# Designing a minibinder against RPABC3

An isoleucine on a strand of the target lies at the heart of this site, where the starting binder meets it with both a helix and a strand. The target is RPABC3 from Cuscuta sect. Cleistogrammica, a subunit shared by RNA polymerases I, II and III, and the binder has 66 residues. All structures and binding effects here are inferred by computation, not observed.

Target sequence: MSNIVFDETFKIVGIDVDGKIYDKVSRIDAKGEDGITDMVLDINSEIYPVFVNKLYRMVLSRTLDLGGSDNHPEGKTISLADKFEYIMHGLLYKVAEESSKVAVYISFGGLQLKLCSAPLNMSKFKLDQRLFLLLRKI

Starting binder: SLFDRIARLLELILGESFVLARRRDDEDEENDPNLPKSPEQLRRMFGVTDEQYERHREEIEEFFRQ

Modelled complex:
């Protein structure tokens, strides 16, 4: 079973559009290049600045390993983390239906993600699942 | 890479409560201010409590001894 639960390229369409609450955190609004996915994500923008109209790959994964040998987690696994620039670890605490889509809500120690997409794209998410969010600029 | 190794150490120590980023220049991990280089930096940068540190003391200290 793949450890990657979600993998999509997003275009940042807004940053802190409802006002900035914390100096070191930005709330980003992004749209998937698949034409159907919407994301609202809090990030530590002090250590990882992001920019409107730029493309980012976002992966949600159960582990930091890229589909490698499960028999060798510490020795010969291919690192998923090495392909990315920003990592958070969090807990999926809510799954909701919104019209014809599914929304998931993940908290990374208080930093929030809302991810909304077609049900087919959201089938691997499970309530109470612990996930890494990995992000890189394209 | 050091980035990968730090991320795995943080998962062990903190679970779901960490954020880690690196500079895009992977060749300068030794000088990347976002990557801790000692147990003291790790504790300060990521808020590792005394309980978390004592629970994982041997792994943390061995990590930075290398």
């Amino acid at each position: 079973m793949s450890n990657i639960v979600f993998d999509e390229t997003f275009k940042i369409v807004g940053i802190d559009v409802d006002g900035k609450i914390y100096d070191k955190v930005s709330r980003i609004d992004a749209k998937g290049e698949d034409g159907i996915t919407d994301m609202v994500l809090d990030i530590n923008s002090e250590i990882y600045p992001v920019f409107v109209n730029k493309l980012y790959r976002m992966v949600l994964s159960r582990t930091l390993d890229l589909g490698g040998s499960d028999n060798h987690p510490e020795g010969k696994t291919i690192s998923l983390a090495d392909k990315f620039e920003y990592i958070m670890h969090g807990l999926l605490y809510k799954v909701a239906e919104e019209s014809s889509k599914v929304a998931v809500y993940i908290s990374f120690g208080g930093l929030q993600l809302k991810l909304c997409s077609a049900p087919l794209n959201m089938s691997k998410f499970k309530l109470d699942q612990r996930l890494f969010l990995l992000l890189r600029k394209i | 890479s050091l980035f990968d190794r730090i991320a795995r150490l943080l998962e062990l120590i903190l679970g779901e409560s960490f954020v880690l980023a690196r500079r895009r220049d992977d060749e300068d991990e030794e000088n990347d201010p976002n990557l801790p280089k000692s147990p003291e930096q790790l504790r300060r940068m990521f808020g590792v409590t005394d309980e978390q540190y004592e629970r994982h003391r041997e792994e943390i200290e061995e990590f930075f001894r290398q």

The binder's helix runs past target residues L64, A81, I87 and F132, while its strand pairs with the target's backbone at I87. Each trial mutates the best design so far and is compared with it.

## Trial 1: E16→I/A21→I

Binder E16, in a loop, grazes target H89 and G90. Binder A21, on the strand, packs against target I47, Y48 and Y86. Predicted binding verdict for E16→I/A21→I: much worse.

No reliable pose emerges. A branched side chain might crowd position 21 or restrict the loop, but the two effects cannot be separated.

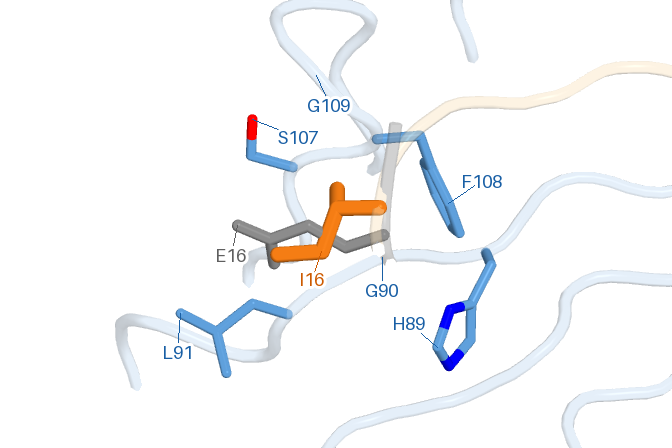
E16→I near target H89 and G90, with the old side chain gray, the new one orange and target residues blue. Dashes in these pictures mark polar contacts in a single prediction; the description keeps to bonds found in a majority of the models.

## Trial 2: A7→Q

A7, in the binder's helix, lightly brushes target L64 and I87. With A7→Q, the binder is predicted to bind far more weakly than the best design so far.

The model cannot place it with confidence. Glutamine probably brings too much length and polarity to a spot beside two hydrophobic side chains.

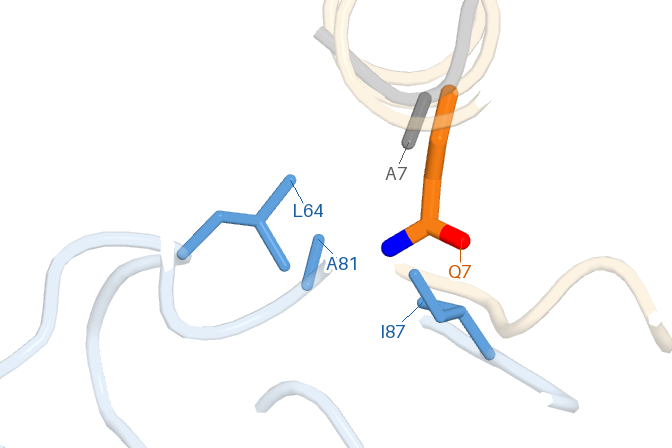
A7→Q laid onto the earlier design's pose, with target L64, A81 and I87.

## Trial 3: S1→H/R22→Y

Binder S1 hydrogen-bonds to target D82. Binder R22, just past the strand, hydrogen-bonds to the backbone of target D82 and F84, and both pairs backbones with and rests against target E85. Assuming the binder acquires S1→H/R22→Y, the complex is expected to be far less stable.

Its pose is uncertain. Tyrosine cannot reproduce arginine's fan of hydrogen-bond donors, a plausible cost, though the histidine may also contribute.

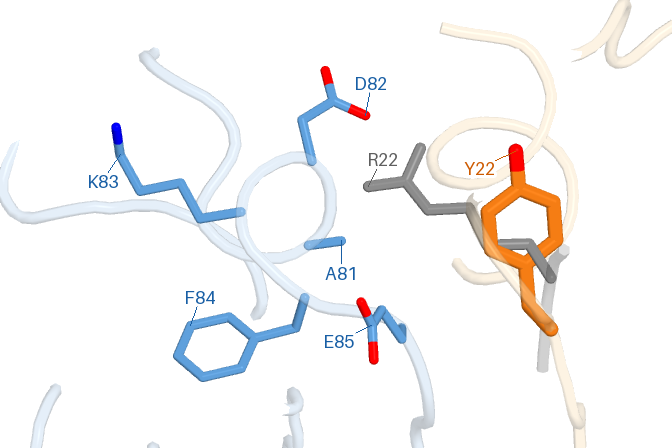
R22→Y laid onto the earlier design's pose, with target D82, F84 and E85.

## Trial 4: E16→G/N34→L

Binder E16 has only its glancing contact with target H89 and G90, and binder N34, in a later loop, leans on target I47. The E16→G/N34→L mutant should, by prediction, bind more avidly than the best design so far.

Binder G16 makes a backbone hydrogen bond to target H89, and L34 keeps the contact with target I47. Glycine may let the loop turn more easily, and leucine is a more natural partner for isoleucine, but this trial cannot divide the credit. Both mutations are carried forward.

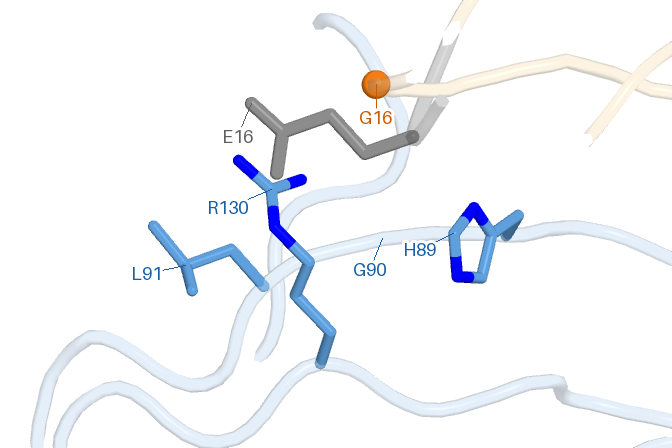
E16→G beside target H89 and G90.

## Trial 5: F3→M/A21→R

F3, in the binder's helix, sits against target A81, E85 and I87, while binder A21 now touches target I47 and Y86. Once F3→M/A21→R is made, the binder is predicted to grip the target much more loosely.

No trustworthy complex results. Methionine lacks the flat ring, and arginine puts bulk and charge beside hydrophobic groups. Either could be responsible.

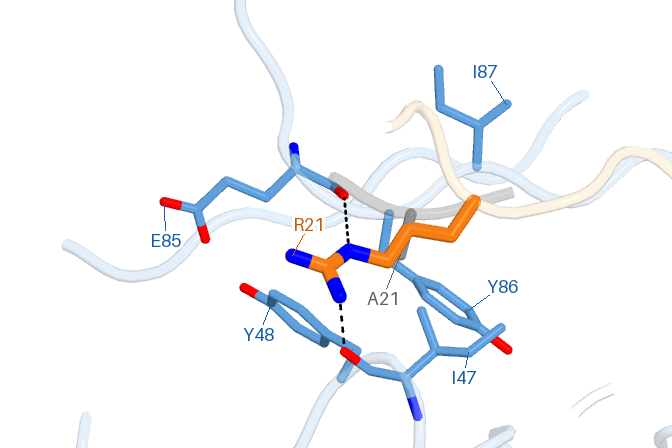
A21→R with target I47, Y48 and Y86.

## Trial 6: A21→P

Binder A21, against target I47 and Y86, now changes alone. Computed binding verdict for A21→P: much worse.

The pose is unresolved. Proline has no backbone NH and fits poorly within a strand, so it probably distorts the segment that pairs with the target.

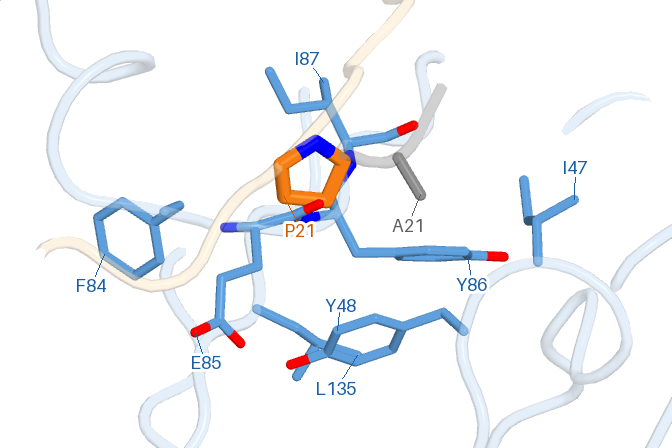
A21→P laid onto the earlier design's pose, with target I47, Y48 and Y86.

## Trial 7: R8→L/R22→M

R8, in the binder's helix, forms a salt bridge with target D65, lies against target L64 and hydrogen-bonds to its backbone. Binder R22 bonds to the backbone of target D82, F84 and E85. With R8→L/R22→M, the modelled binder binds far more weakly than the best design so far.

It finds no dependable placement. Both replacements remove positive charge and hydrogen-bond donors facing an acidic surface, which likely matters, although neither is tested alone.

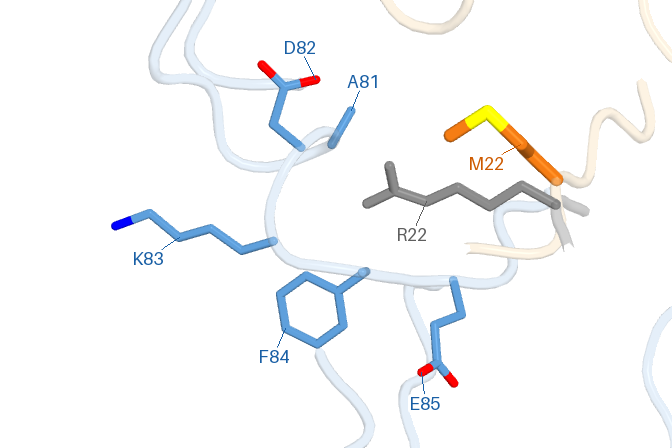
R22→M with target D82, F84 and E85.

## Trial 8: E11→D/L20→P

E11, in the binder's helix, rests on target F132. L20, on the binder's strand, makes a backbone-to-backbone hydrogen bond with target I87. Assuming the binder acquires E11→D/L20→P, the predicted complex is far less stable.

The model settles on no firm pose. Proline could disrupt the strand pairing, while the shorter aspartate offers the target's ring less nonpolar surface.

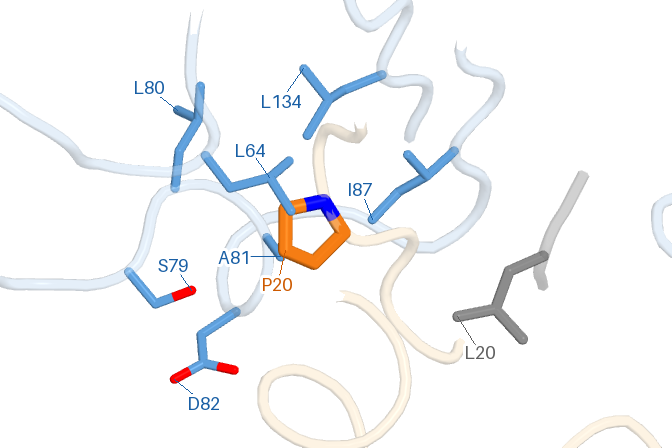
L20→P laid onto the earlier design's pose, with target L64, A81 and I87.

## Trial 9: E11→L

Binder E11, a charged residue against the ring of target F132, now changes alone. The E11→L mutant is expected to bind more avidly than the best design so far.

Binder L11 packs against target H89 as well as F132. Leucine suits a helix and can presumably cover these rings without the cost of shielding a carboxylate from water. The mutation is kept.

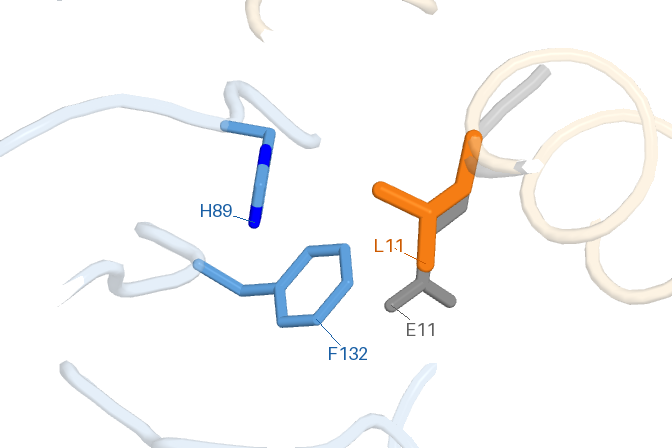
E11→L with target H89 and F132.

## Trial 10: F3→Y/R8→Y

Binder F3 contacts target A81, E85 and I87, and binder R8 engages target L64 and D65. Once F3→Y/R8→Y is made, the computed grip on the target is much looser.

No credible pose is found. The added hydroxyl at position 3 may lack room or a partner, and tyrosine at position 8 cannot form a salt bridge. Their shares of the loss are unknown.

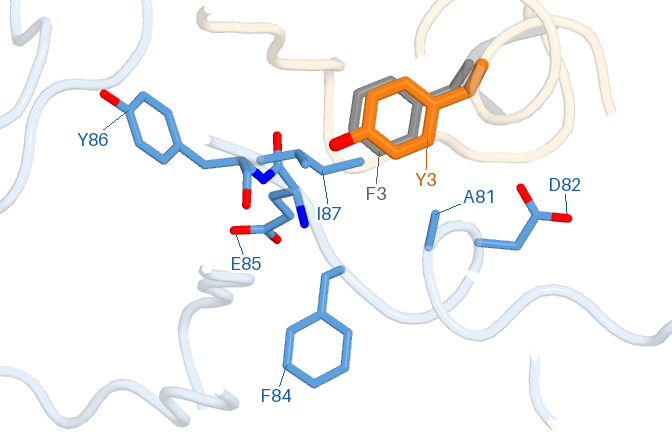
F3→Y with target A81, E85 and I87.

## Trial 11: G15→E/L20→W

G15, in the binder's loop, just reaches target H89, and binder L20 pairs with the backbone of target I87. Predicted binding verdict for G15→E/L20→W: much worse.

Binder W20 keeps the backbone bond, but E15 has no lasting target contact. Binder S17 gains packing against target F108, while binder F3 loses target E85 and binder D4 loses its packing on target A81. These distant changes suggest that the binder shifts, perhaps because of tryptophan's bulk or a stiffer loop.

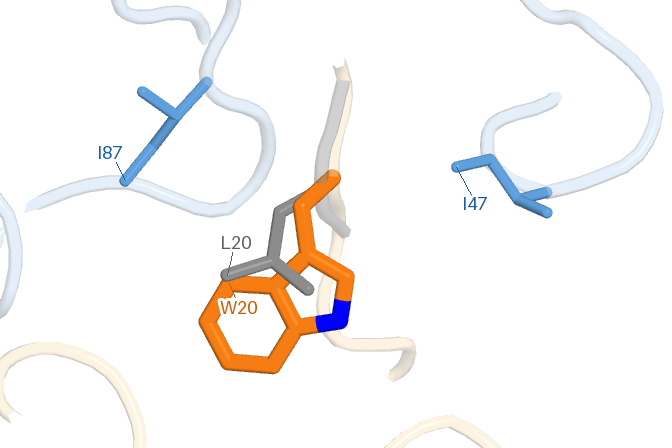
L20→W with target I47 and I87.

## Trial 12: S1→A/I6→T

Binder S1 hydrogen-bonds to target D82, whereas I6, in the binder's helix, has no persistent target contact. With S1→A/I6→T, the binder is predicted to bind more strongly than the best design so far.

Binder A1 bonds to target D82 through its backbone, and binder D4 gains a backbone bond to the same residue. T6 still makes no regular contact. Meanwhile, binder R8 loses its hydrogen bond to target L64, and binder D26 and E29 come near the like charge of target D82. The start of the helix may sit better, but these mixed changes do not clearly explain the gain. Both mutations are carried forward.

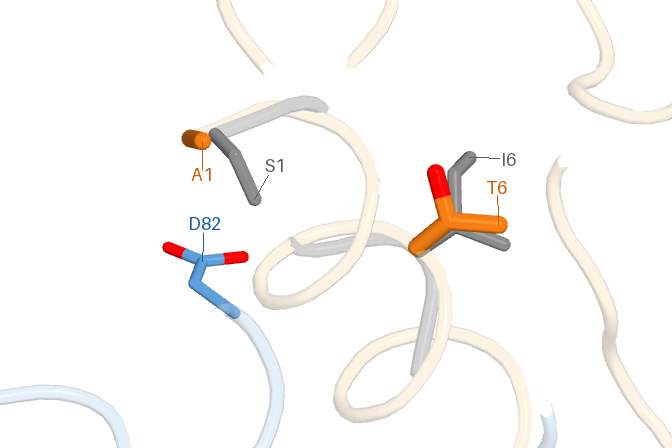
S1→A/I6→T with target D82.

## Trial 13: F3→L/D4→V

Binder F3 packs against target A81, E85 and I87. Its helix neighbor D4 touches target S79 and A81, hydrogen-bonds to S79 and makes a backbone bond to target D82. Assuming the binder acquires F3→L/D4→V, the modelled complex is far less stable.

Binder L3 no longer reaches target A81. V4 touches target L64, A81 and D82 but makes neither hydrogen bond. The salt bridge from binder R8 to target D65 disappears, as does packing of binder F18 on target I87. Binder A21 trades target Y48 for Y86, and binder R24 meets target E85 while nearing the like charge of target K137. The new packing apparently cannot repay the lost contacts.

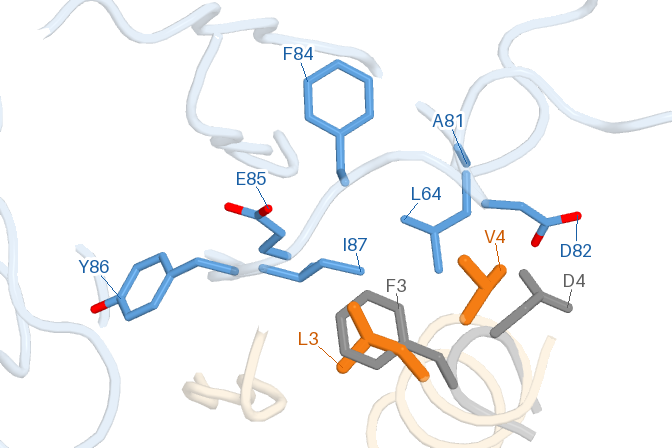
F3→L/D4→V with target L64, A81, D82, E85 and I87.

## Trial 14: F3→Q/R8→Q

Binder F3 covers target A81, E85 and I87, while binder R8 lies against target L64 and forms a salt bridge with D65. The F3→Q/R8→Q mutant should, by computation, bind far less avidly than the best design so far.

Its placement is unreliable. Glutamine supplies neither the ring nor the charge, and either loss could matter.

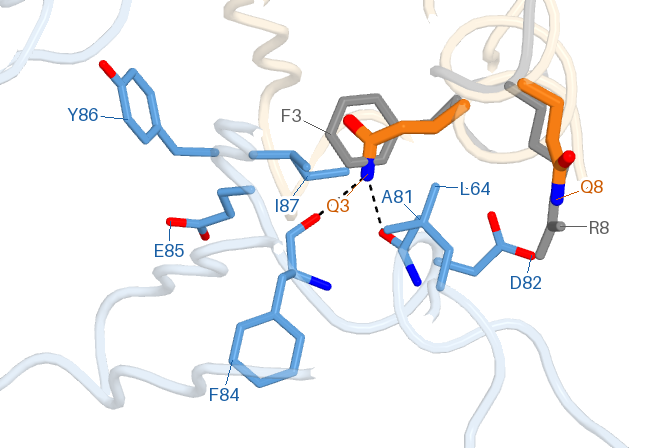
F3→Q/R8→Q with target L64, A81, E85 and I87.

## Trial 15: L34→N

Binder L34 rests against target I47, and this mutation restores the starting asparagine. Once L34→N is made, the binder is expected to grip the target much more loosely.

The model loses confidence in the pose. This isolates one mutation from trial 4: leucine matters in the present design, probably as a hydrophobic partner for target I47. It does not tell us what G16 contributes.

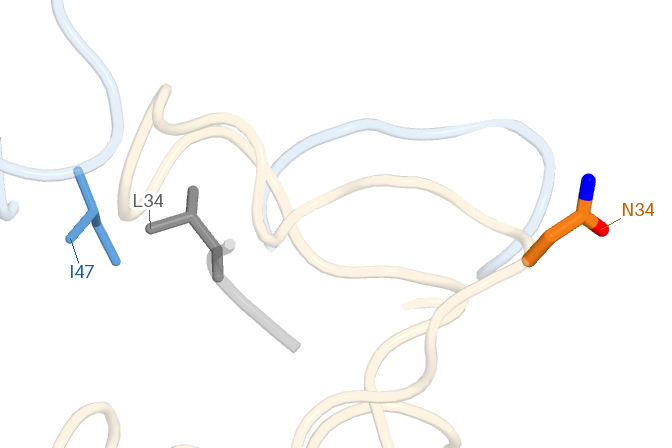
L34→N laid onto the earlier design's pose, with target I47.

## Trial 16: A1→V/L20→Q

Binder A1 and L20 both bond through their backbones, to target D82 and I87 respectively. Modelled binding verdict for A1→V/L20→Q: much worse.

No convincing pose emerges. Both new residues could in principle make the same backbone bonds, so the contacts do not explain the result.

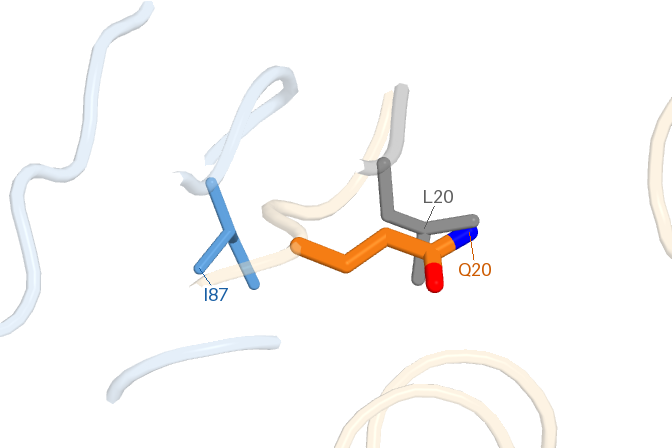
L20→Q laid onto the earlier design's pose, with target I87.

## Trial 17: L20→Q

Binder L20, paired with target I87, now changes alone. With L20→Q, predicted binding is far weaker than for the best design so far.

The pose is again uncertain, so this mutation alone could account for trial 16. Proline, tryptophan and glutamine at this position all appear in much weaker predictions. Leucine's size and hydrophobicity may help hold the strand in place, although only glutamine is tested alone.

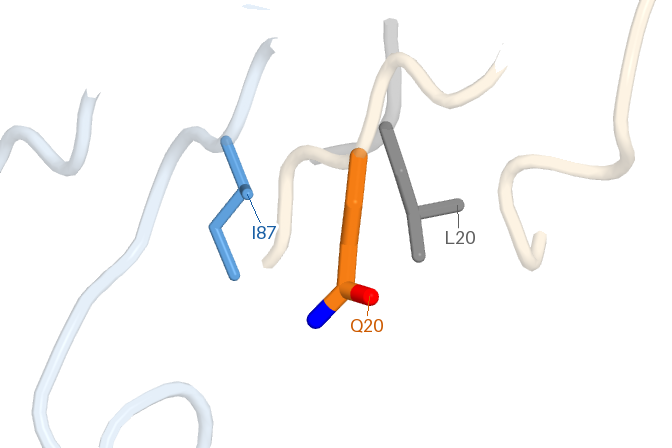
L20→Q beside target I87.

## Trial 18: A1→L/D4→E

Binder A1 and D4 make backbone bonds to target D82, and D4 also hydrogen-bonds to target S79 and touches S79 and A81. Assuming the binder acquires A1→L/D4→E, the computed complex is far less stable.

Binder L1 only skims target T77 and D82. E4 keeps the packing and the backbone bond, but loses the bond to target S79 and lies near the negative charges of target D65 and D82. Binder A21 also loses target Y48. Aspartate's shorter reach may suit this spot, though the leucine could share the blame.

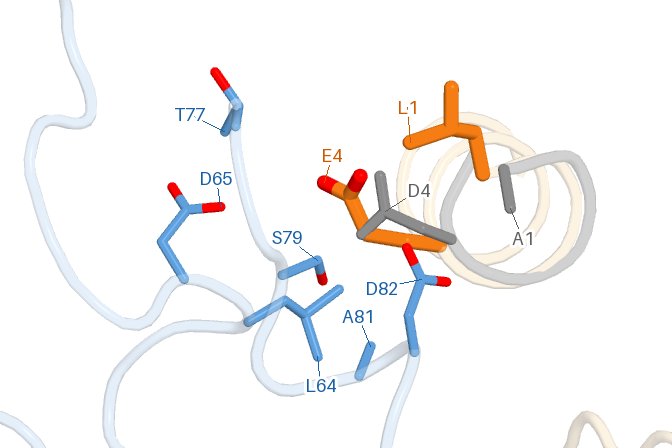
A1→L/D4→E with target D65, T77, S79 and D82.

## What this target wants

The best design overall comes from trial 12 and carries S1→A/I6→T/E11→L/E16→G/N34→L. It is predicted to bind far better than the start, with a confidently modelled interface.

Final binder: ALFDRTARLLLLILGGSFVLARRRDDEDEENDPLLPKSPEQLRRMFGVTDEQYERHREEIEEFFRQ

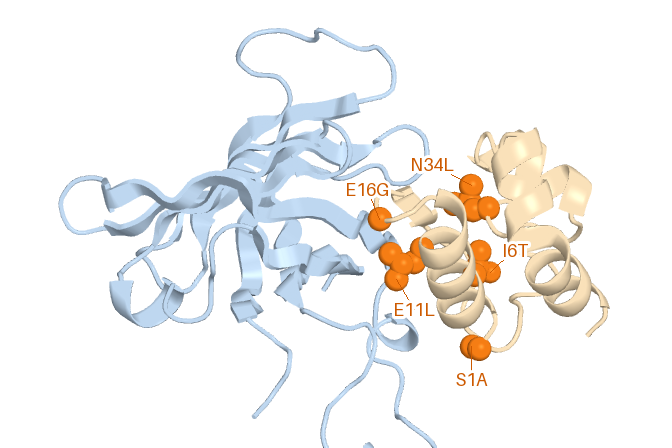
The whole final complex, with the target pale blue, the binder pale orange and side chains that differ from the start as orange spheres.

The predictions favor a binder strand that pairs with the target's backbone, with F18 bonded to target H89, L20 to target I87 and R22 to target E85. Hydrophobic side chains surround this pairing: binder F3 and F18 on target I87, V19 on target Y86 and M88, and a small A21 against target I47 and Y48. Single mutations most directly support leucine at binder position 11, against target H89 and F132, and at 34, against target I47, along with leucine at 20 and alanine at 7 and 21.

At the polar edge, the favored design keeps binder D4 for target S79, R8 for target D65 and R22 for the backbone of target D82 and F84. Small binder residues at 1 and 16 make backbone bonds to target D82 and H89. These preferences, like that for F3, rest on paired mutations and are less certain.

The predictions disfavor proline in the binder's strand, glutamine at 7 or 20, and asparagine at 34. More tentatively, they argue against bulk at 1 or 21, a longer acid at 4, and removing the ring at 3 or either interface arginine.